Client: The target is an LSM domain-containing protein from Bacillota: MTERELFDCLGKNVKIIFKDGQILEGFCEGFDTENDNAPRKASIDIRQKNSSHCVVAFADEIEKIELTDN

The starting nanobody, numbered sequentially along its chain, is: QVQLVESGGGLVQAGGSLRLSCAVSGRISSSYNLGWFRQAPGKEREFVATIFWGFRTALYADSVKGRFTISRDTAKNMVFLQMNSLKIEDTALYYCAVASTPLNTLNDEEEDYGYWGQGTQVTVSS

The two are predicted to dock like this:
């Protein structure tokens, strides 16, 4: 996925499909540019429903992102 | 079959930094998730962070997000926890643990972790 595609998720509910087939659903509440990461890849912060925990997912590990309802 | 040895704990002043290491013996497949848990005196053990072994994607407890970073070195079979901006509330025994199954979400439930280290003590002083 590109940095722009990740940025476009910000403020939206998404379904992320990772390159190993794992699936993550949640609200994209954050975004970090590739310059802020090592190695230099953009990332998004995903909040799973009713969770006090946050996932940091990287662009080069995501196969695709789908918008979800609500 | 999998053995875990934590290191890097110690005494540090509030606002300081510490880096924990977890050496994993045995073969680690890309389907494993490795995590850090902690137990403060008189409290239940709580989730801190977990990482996909095959990826850099990670899950953080809200209490540590932005201050702690989990990482791994697949060549050395090691997992790390970089802890910055430490608070007195971070004082605990920190455990490294391994979940043996791929999960459809990163696992924050200690019941899914089958292998545990002995822990390393982190003490944050005022």
């Amino acid at each position: 996925m590109t940095e722009r595609e990740l940025f476009d998720c910000l403020g939206k509910n998404v379904k992320i499909i990772f390159k190993d087939g794992q699936i993550l659903e949640g609200f994209c509440e954050g975004f970090d540019t590739e310059n802020d990461n090592a190695p230099r890849k953009a990332s998004i912060d995903i909040r799973q429903k009713n969770s006090s925990h946050c996932v940091v997912a990287f662009a080069d590990e995501i196969e695709k992102i789908e918008l979800t309802d609500n | 079959q999998v053995q875990l040895v934590e290191s890097g704990g110690g005494l540090v002043q509030a606002g300081g930094s510490l880096r924990l290491s977890c050496a994993v013996s045995g073969r680690i497949s890309s389907s494993y998730n490795l995590g850090w848990f902690r137990q403060a005196p008189g409290k239940e053990r709580e989730f801190v962070a977990t990482i996909f072994w095959g990826f850099r994607t990670a899950l953080y407890a809200d209490s540590v997000k932005g201050r702690f970073t989990i990482s791994r070195d697949t060549a050395k079979n090691m997992v790390f926890l970089q802890m910055n901006s430490l608070k007195i509330e971070d004082t605990a025994l920190y455990y490294c643990a391994v979940a043996s199954t791929p999960l459809n979400t990163l696992n924050d439930e200690e019941e899914d972790y089958g292998y545990w280290g002995q822990g390393t003590q982190v003490t944050v002083s005022s």

Consultant: All structures and binding effects here are computational predictions, with no experimental measurements behind them.

Client: The binder's F52, in CDR2, rests on target Q22, and its D108, in CDR3, touches and hydrogen-bonds to target H53. Will F52M+D108N let it engage the target more strongly?

Consultant: Yes, more strongly, by prediction, so this becomes the parent sequence. M52 reaches target F18 as well as Q22, while N108 keeps the H53 contacts. Methionine's flexibility may help, as may shedding a negative charge against an acidic target, but the mutations arrive together.

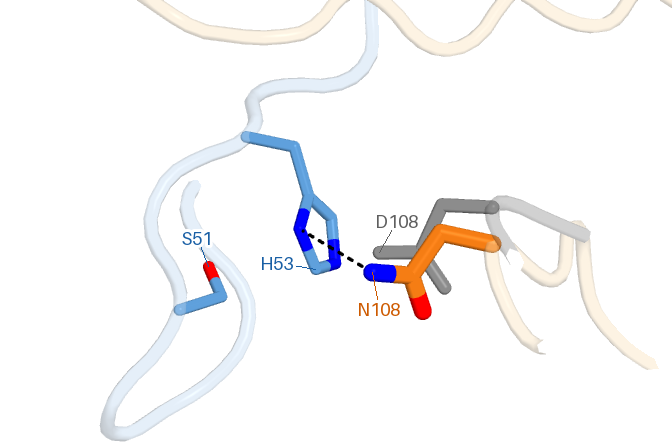
D108N beside target S51 and H53, with the old side chain gray, the new one orange and target residues blue. Only one of the repeated predictions is pictured each time, with dashes for its possible hydrogen bonds; the text goes by what most predictions agree on, which may be fewer bonds.

Client: F55, in CDR2, lies against target F18, K19, D20 and E61. Would the F55L variant outcompete the parent sequence?

Consultant: No, plausibly it would lose. Leucine keeps the other contacts but no longer reaches K19, which suggests that the broad ring covers this patch better.

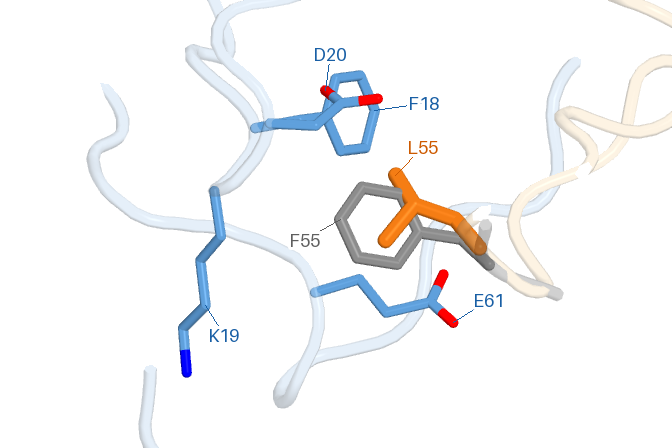
F55L with target F18, K19, D20 and E61.

Client: Neighbouring R56 touches target P39, F58 and E61, forms salt bridges with D60 and E61, and hydrogen-bonds to E61 through its backbone. What does F55L+R56H do to affinity?

Consultant: It lowers the predicted affinity. L55 again misses target K19. H56 gives up P39 and the salt bridges, though it keeps the backbone bond and adds a hydrogen bond to E61. Since F55L loses on its own, histidine need not be the cause.

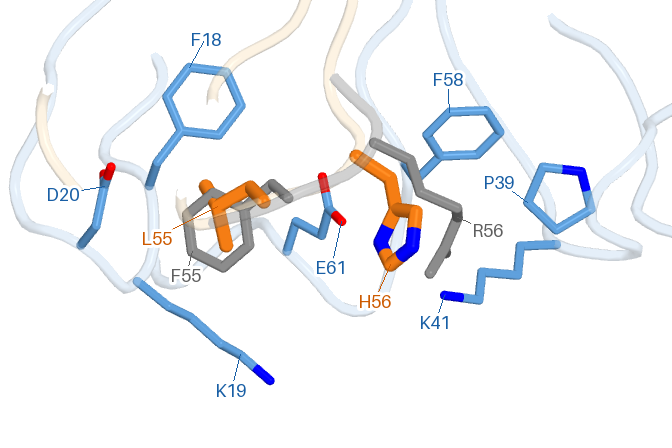
F55L+R56H with target K19, D20, P39, F58 and E61.

Client: N104, in CDR3, makes a backbone-to-backbone hydrogen bond with target I23. Is the R56G+N104L variant a poorer binder than the parent sequence?

Consultant: Yes, far poorer in the predictions, with no reliable bound arrangement. Glycine removes the side chain that meets target P39, F58, D60 and E61, and may loosen CDR2. N104L could contribute too.

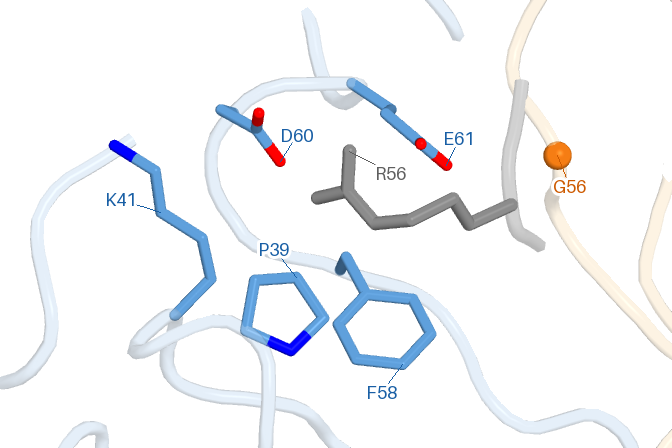
R56G overlaid on the parent's pose, near target P39, F58, D60 and E61.

Client: In CDR3, L106 sits against target V55, and N108 bonds to target H53. Does L106T+N108D do anything to binding at all?

Consultant: Yes, it greatly weakens predicted binding. T106 leaves V55 and only grazes target Q48, while D108 keeps the H53 contacts. Losing a hydrophobic contact and restoring a negative charge could each be costly.

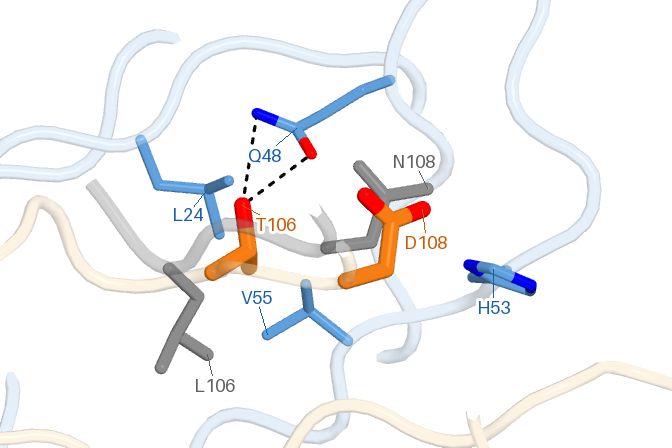
L106T+N108D with target L24, Q48, H53 and V55.

Client: How does F55L+N108D, changing the ring by target K19 and the amide by target H53, alter recognition?

Consultant: Predicted recognition worsens sharply. L55 loses K19, and D108 contacts H53 as asparagine does. The drop exceeds that for F55L alone, so aspartate seems unfavorable here, perhaps through its charge, since the contacts show no difference.

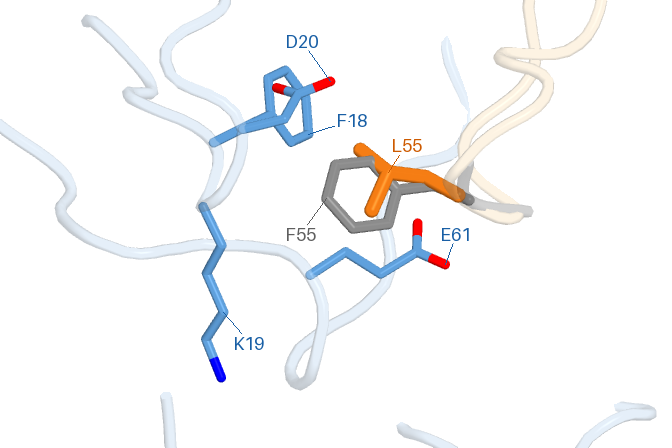
F55L with target F18, K19, D20 and E61.

Client: T57, in CDR2, touches target F18 and A57, and hydrogen-bonds to the F58 backbone and to E61. Will F55H+T57G let the binder engage more strongly?

Consultant: No, much less strongly, the predictions say, and its placement becomes uncertain. Glycine has no hydroxyl for threonine's side-chain bonds, and histidine makes the ring at 55 more polar. Either could be responsible.

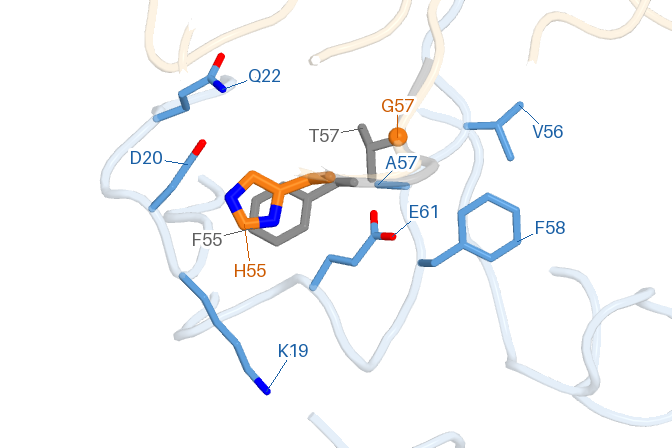
F55H+T57G overlaid on the parent's pose, near target K19, D20, A57, F58 and E61.

Client: Would T57N alone, amid those same target residues, outcompete the parent sequence?

Consultant: No, plausibly it would lose by a wide margin, and no dependable complex emerges. Asparagine can hydrogen-bond, so polarity alone seems insufficient. The site probably needs threonine's compact, branched shape to position a hydroxyl while packing against target F18 and A57.

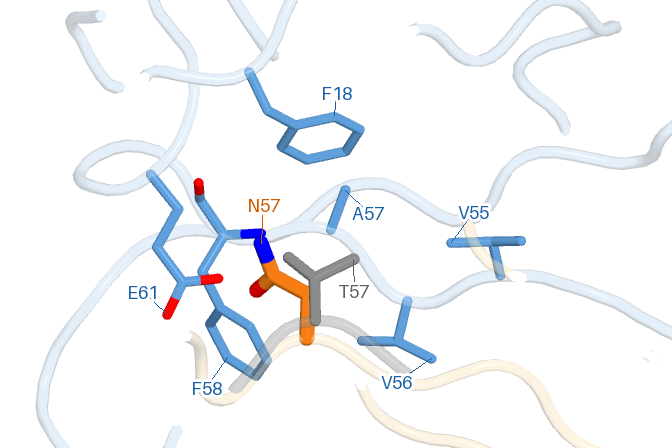
T57N overlaid on the parent's pose, near target F18, A57, F58 and E61.

Client: S31, in CDR1, only brushes target D20 and Q22. What does S31L do to affinity?

Consultant: It lowers predicted affinity steeply, leaving no trustworthy pose. Such faint contacts don't explain that, although leucine might crowd this polar edge or disturb the loop.

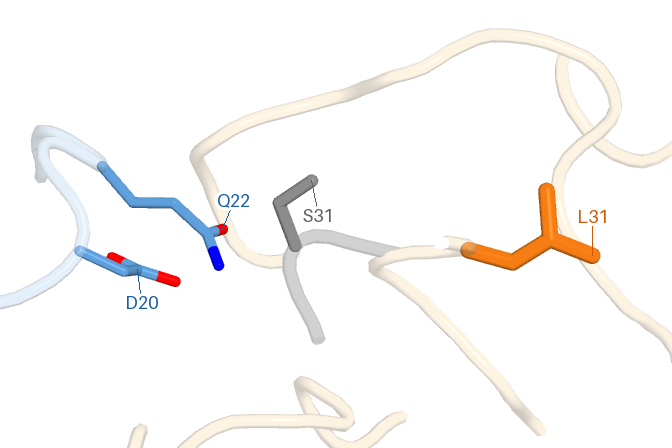
S31L overlaid on the parent's pose, near target D20 and Q22.

Client: L59, in CDR2, lies along target H53, C54 and V55. Is the L59V variant a poorer binder?

Consultant: No, it is predicted to be equivalent, and the parent sequence stays. Valine touches only target V55, suggesting that the H53 and C54 contacts add little for leucine.

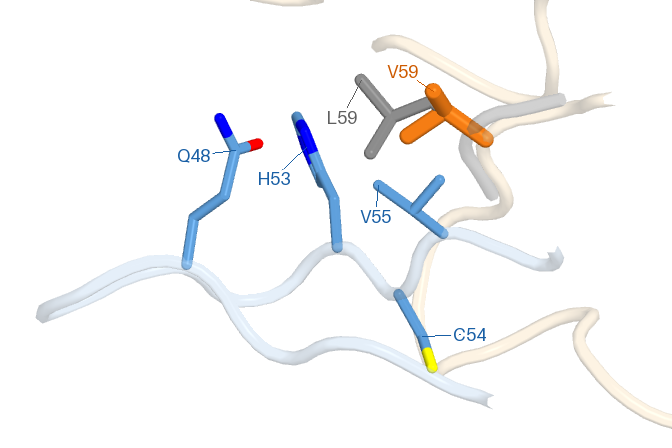
L59V with target Q48, H53, C54 and V55.

Client: Does L59M, on that same target strand, do anything to binding?

Consultant: Yes, it strengthens predicted binding, and joins F52M+D108N in the parent sequence. M59 touches target H53 and V55 but not C54. The gain therefore seems to lie in fit, with a flexible, unbranched chain settling better against the strand.

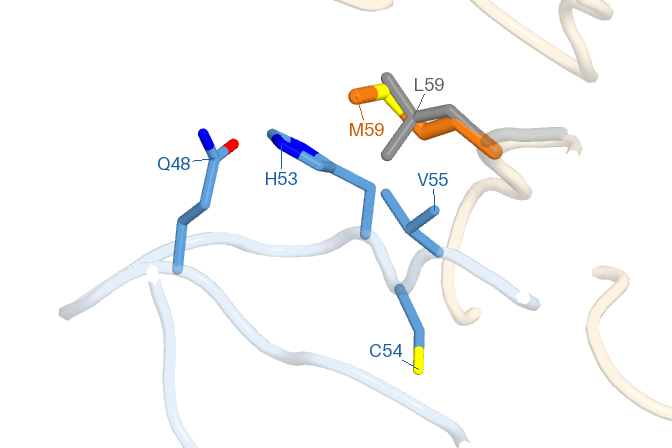
L59M with target Q48, H53, C54 and V55.

Client: In this parent sequence, F55 contacts target K19, D20 and E61. How does F55N alter recognition?

Consultant: Modelled recognition worsens greatly, and the binder finds no convincing placement. Although those neighbours are charged, their side chains also contain nonpolar carbon, which a ring probably covers far better than a small amide.

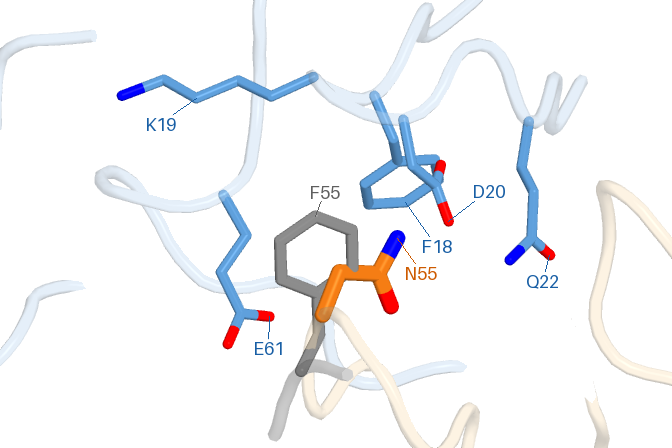
F55N overlaid on the parent's pose, near target F18, K19, D20 and E61.

Client: Will F55V+T57L, replacing that ring and the threonine bonded to target F58 and E61, let the binder engage more strongly?

Consultant: No, far less strongly by prediction, again without a credible pose. Valine has little reach, and leucine has no hydroxyl. Both positions are sensitive on their own, so the loss can't be assigned to either.

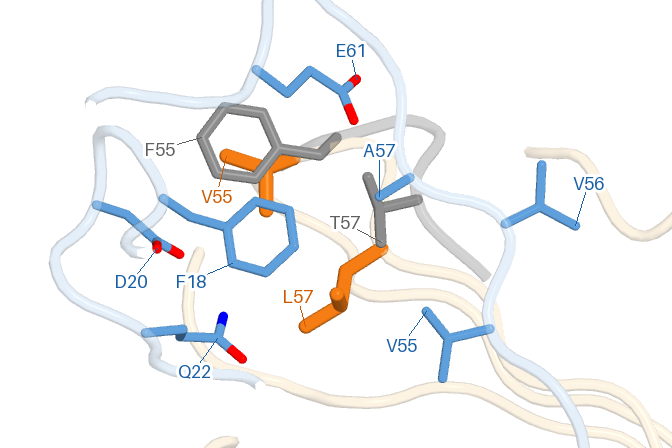
F55V+T57L overlaid on the parent's pose, near target F18, D20, A57 and E61.

Client: With M59 in place, R56 still meets target P39, F58, D60 and E61. Would F55L+R56H outcompete this parent sequence?

Consultant: Plausibly not; they look evenly matched, so the parent stays. L55 trades target K19 for F18, and H56 loses P39 and the salt bridges while hydrogen-bonding to E61. Elsewhere, binder N108 gains packing against target H53, and binder T57 loses its bond to the target F58 backbone. The same pair loses in the L59 background, so its cost appears to depend on context.

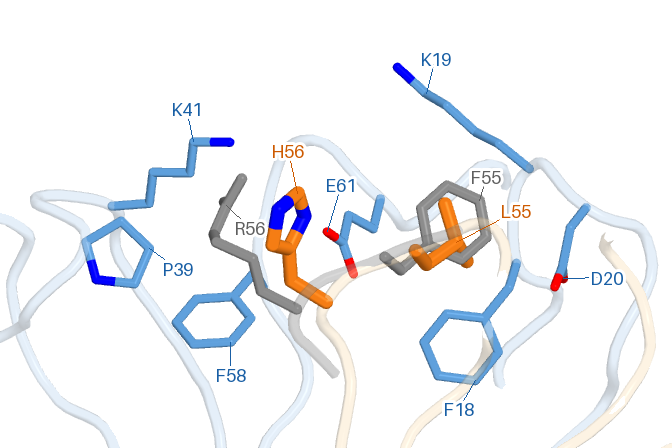
F55L+R56H with target F18, K19, P39, F58 and E61.

Client: The parent's N108 hydrogen-bonds to target H53, and its R56 pairs with target D60 and E61. What does R56H+N108Y do to affinity?

Consultant: It raises predicted affinity, and both mutations enter the parent sequence. H56 keeps target P39 and F58, hydrogen-bonding to E61 in place of the salt bridges. Y108 packs against H53 without the hydrogen bond, and binder T105 loses a bond to the target I23 backbone. Ring-against-ring contact may outweigh those losses, though neither mutation is tested alone.

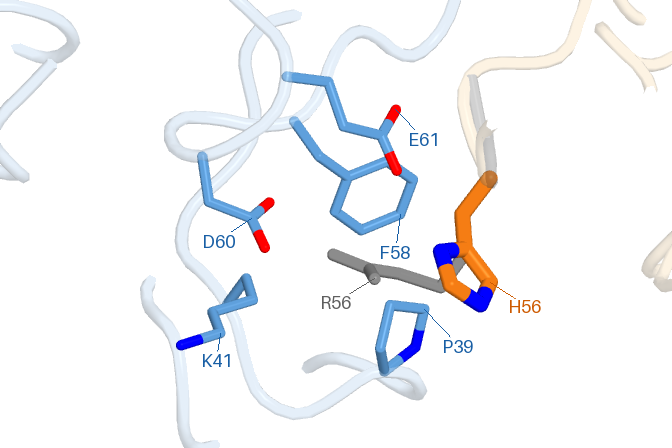
R56H with target P39, F58, D60 and E61.

Client: A58, in CDR2, pairs its backbone with target V56, and F55 still covers target K19, D20 and E61. Is the F55R+A58W variant a poorer binder?

Consultant: Yes, a much poorer one in the predictions, with no well-defined complex. Tryptophan's bulk may disrupt the backbone pairing, but the phenylalanine ring goes at the same time, so the cause is unresolved.

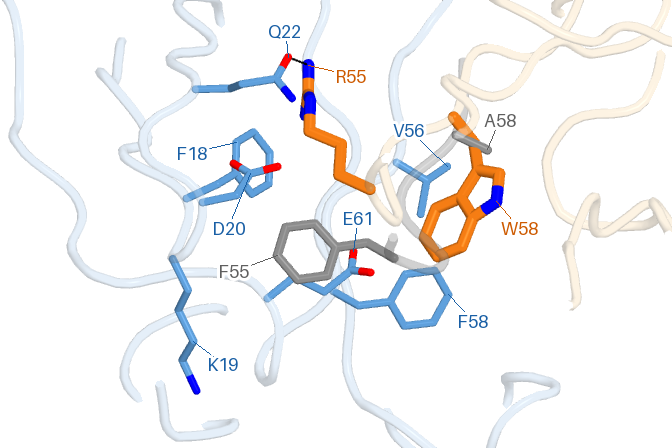
F55R+A58W with target K19, D20, V56 and E61.

Client: S30, in CDR1, makes only glancing contact with target D20. Does S30N do anything to binding at all?

Consultant: Not really, it's predicted to be neutral, and isn't carried forward. Asparagine skims D20 just as lightly, consistent with a peripheral position that tolerates a small polar swap.

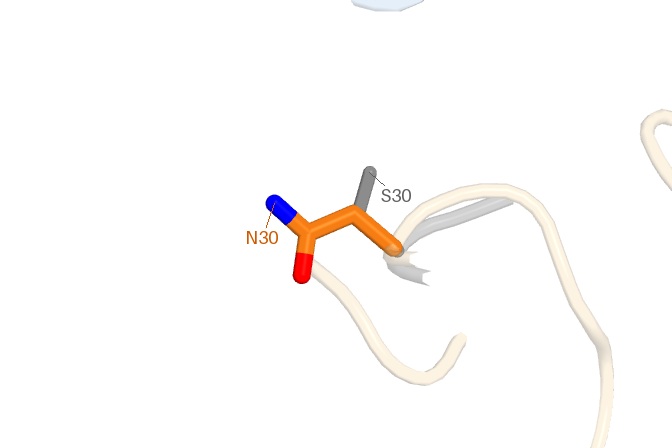
S30N, with no target residue close enough to be drawn.

Client: How does F55R+N104M alter recognition, given F55's contacts with target K19, D20 and E61, and N104's backbone bond to target I23?

Consultant: Predicted recognition worsens greatly. R55 touches target F18 and E61, forms a salt bridge with D20 and hydrogen-bonds to Q22. However, M104 loses the I23 bond and scarcely reaches Q22. Binder M52 also leaves target F18, and binder H56 loses a hydrogen bond to E61. The new polar contacts apparently cannot repay that disruption, whichever mutation causes it.

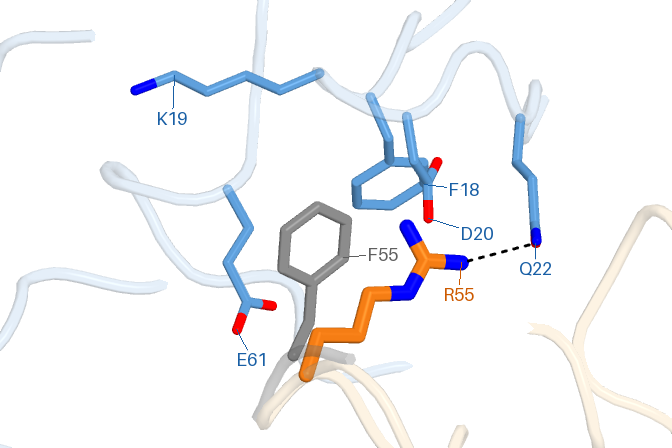
F55R with target F18, K19, D20, Q22 and E61.

Client: N33, in CDR1, lightly touches target Q22. Will N33F let the binder engage more strongly?

Consultant: No, less strongly, according to the prediction. F33 settles against Q22 and the binder's framework F47 gains contact with target H53, but binder M52 loses Q22. The ring may simply displace a useful neighbour.

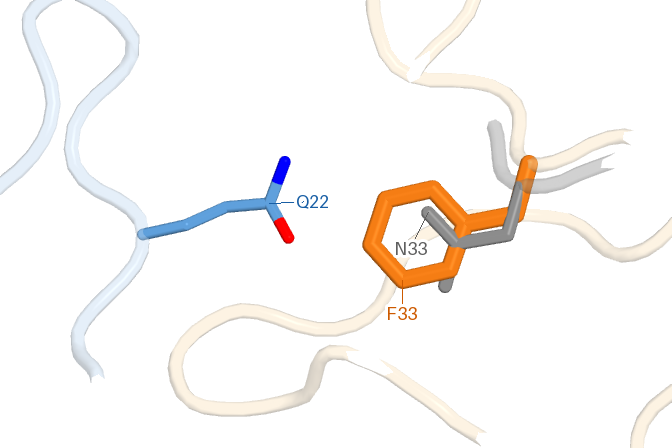
N33F with target Q22.

Client: Which design comes out best overall?

Consultant: The one carrying F52M+R56H+L59M+D108Y, predicted to bind far better than the start, with a confidently modelled interface: QVQLVESGGGLVQAGGSLRLSCAVSGRISSSYNLGWFRQAPGKEREFVATIMWGFHTAMYADSVKGRFTISRDTAKNMVFLQMNSLKIEDTALYYCAVASTPLNTLNYEEEDYGYWGQGTQVTVSS

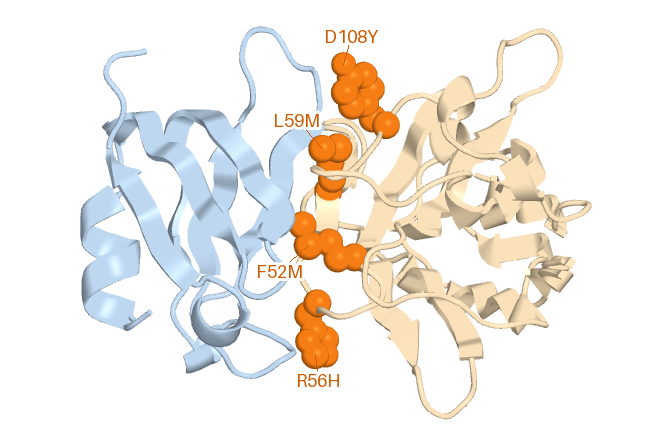
The whole final complex, with the target pale blue, the binder pale orange and side chains that differ from the start as orange spheres.

Client: What does this target want from a binder?

Consultant: The predictions favor an interface centred on CDR2, with threonine at 57 bonding to target F58 and E61, and phenylalanine at 55 covering target K19, D20 and E61. Histidine works at 56, so arginine's salt bridges seem dispensable. Flexible methionine is favored at 59, against target H53 and V55, and is compatible with target F18 and Q22 at 52.

Binder A58 and framework Y60 pair their backbones with target V56 and C54, while framework D62 and K65 form salt bridges with target R47 and D45. Of these, only A58 is varied, so their importance is inferred from the structure. In CDR3, the favored design keeps N104 bonded to target I23, hydrophobic L106 on target V55, and an uncharged ring at 108 against target H53.

The predictions argue against replacing T57, putting small or polar residues at 55, restoring aspartate at 108, or adding hydrophobic bulk at 31 or 33. Glycine at 56, tryptophan at 58, threonine at 106, and leucine or methionine at 104 also look risky, though each appears only alongside another mutation.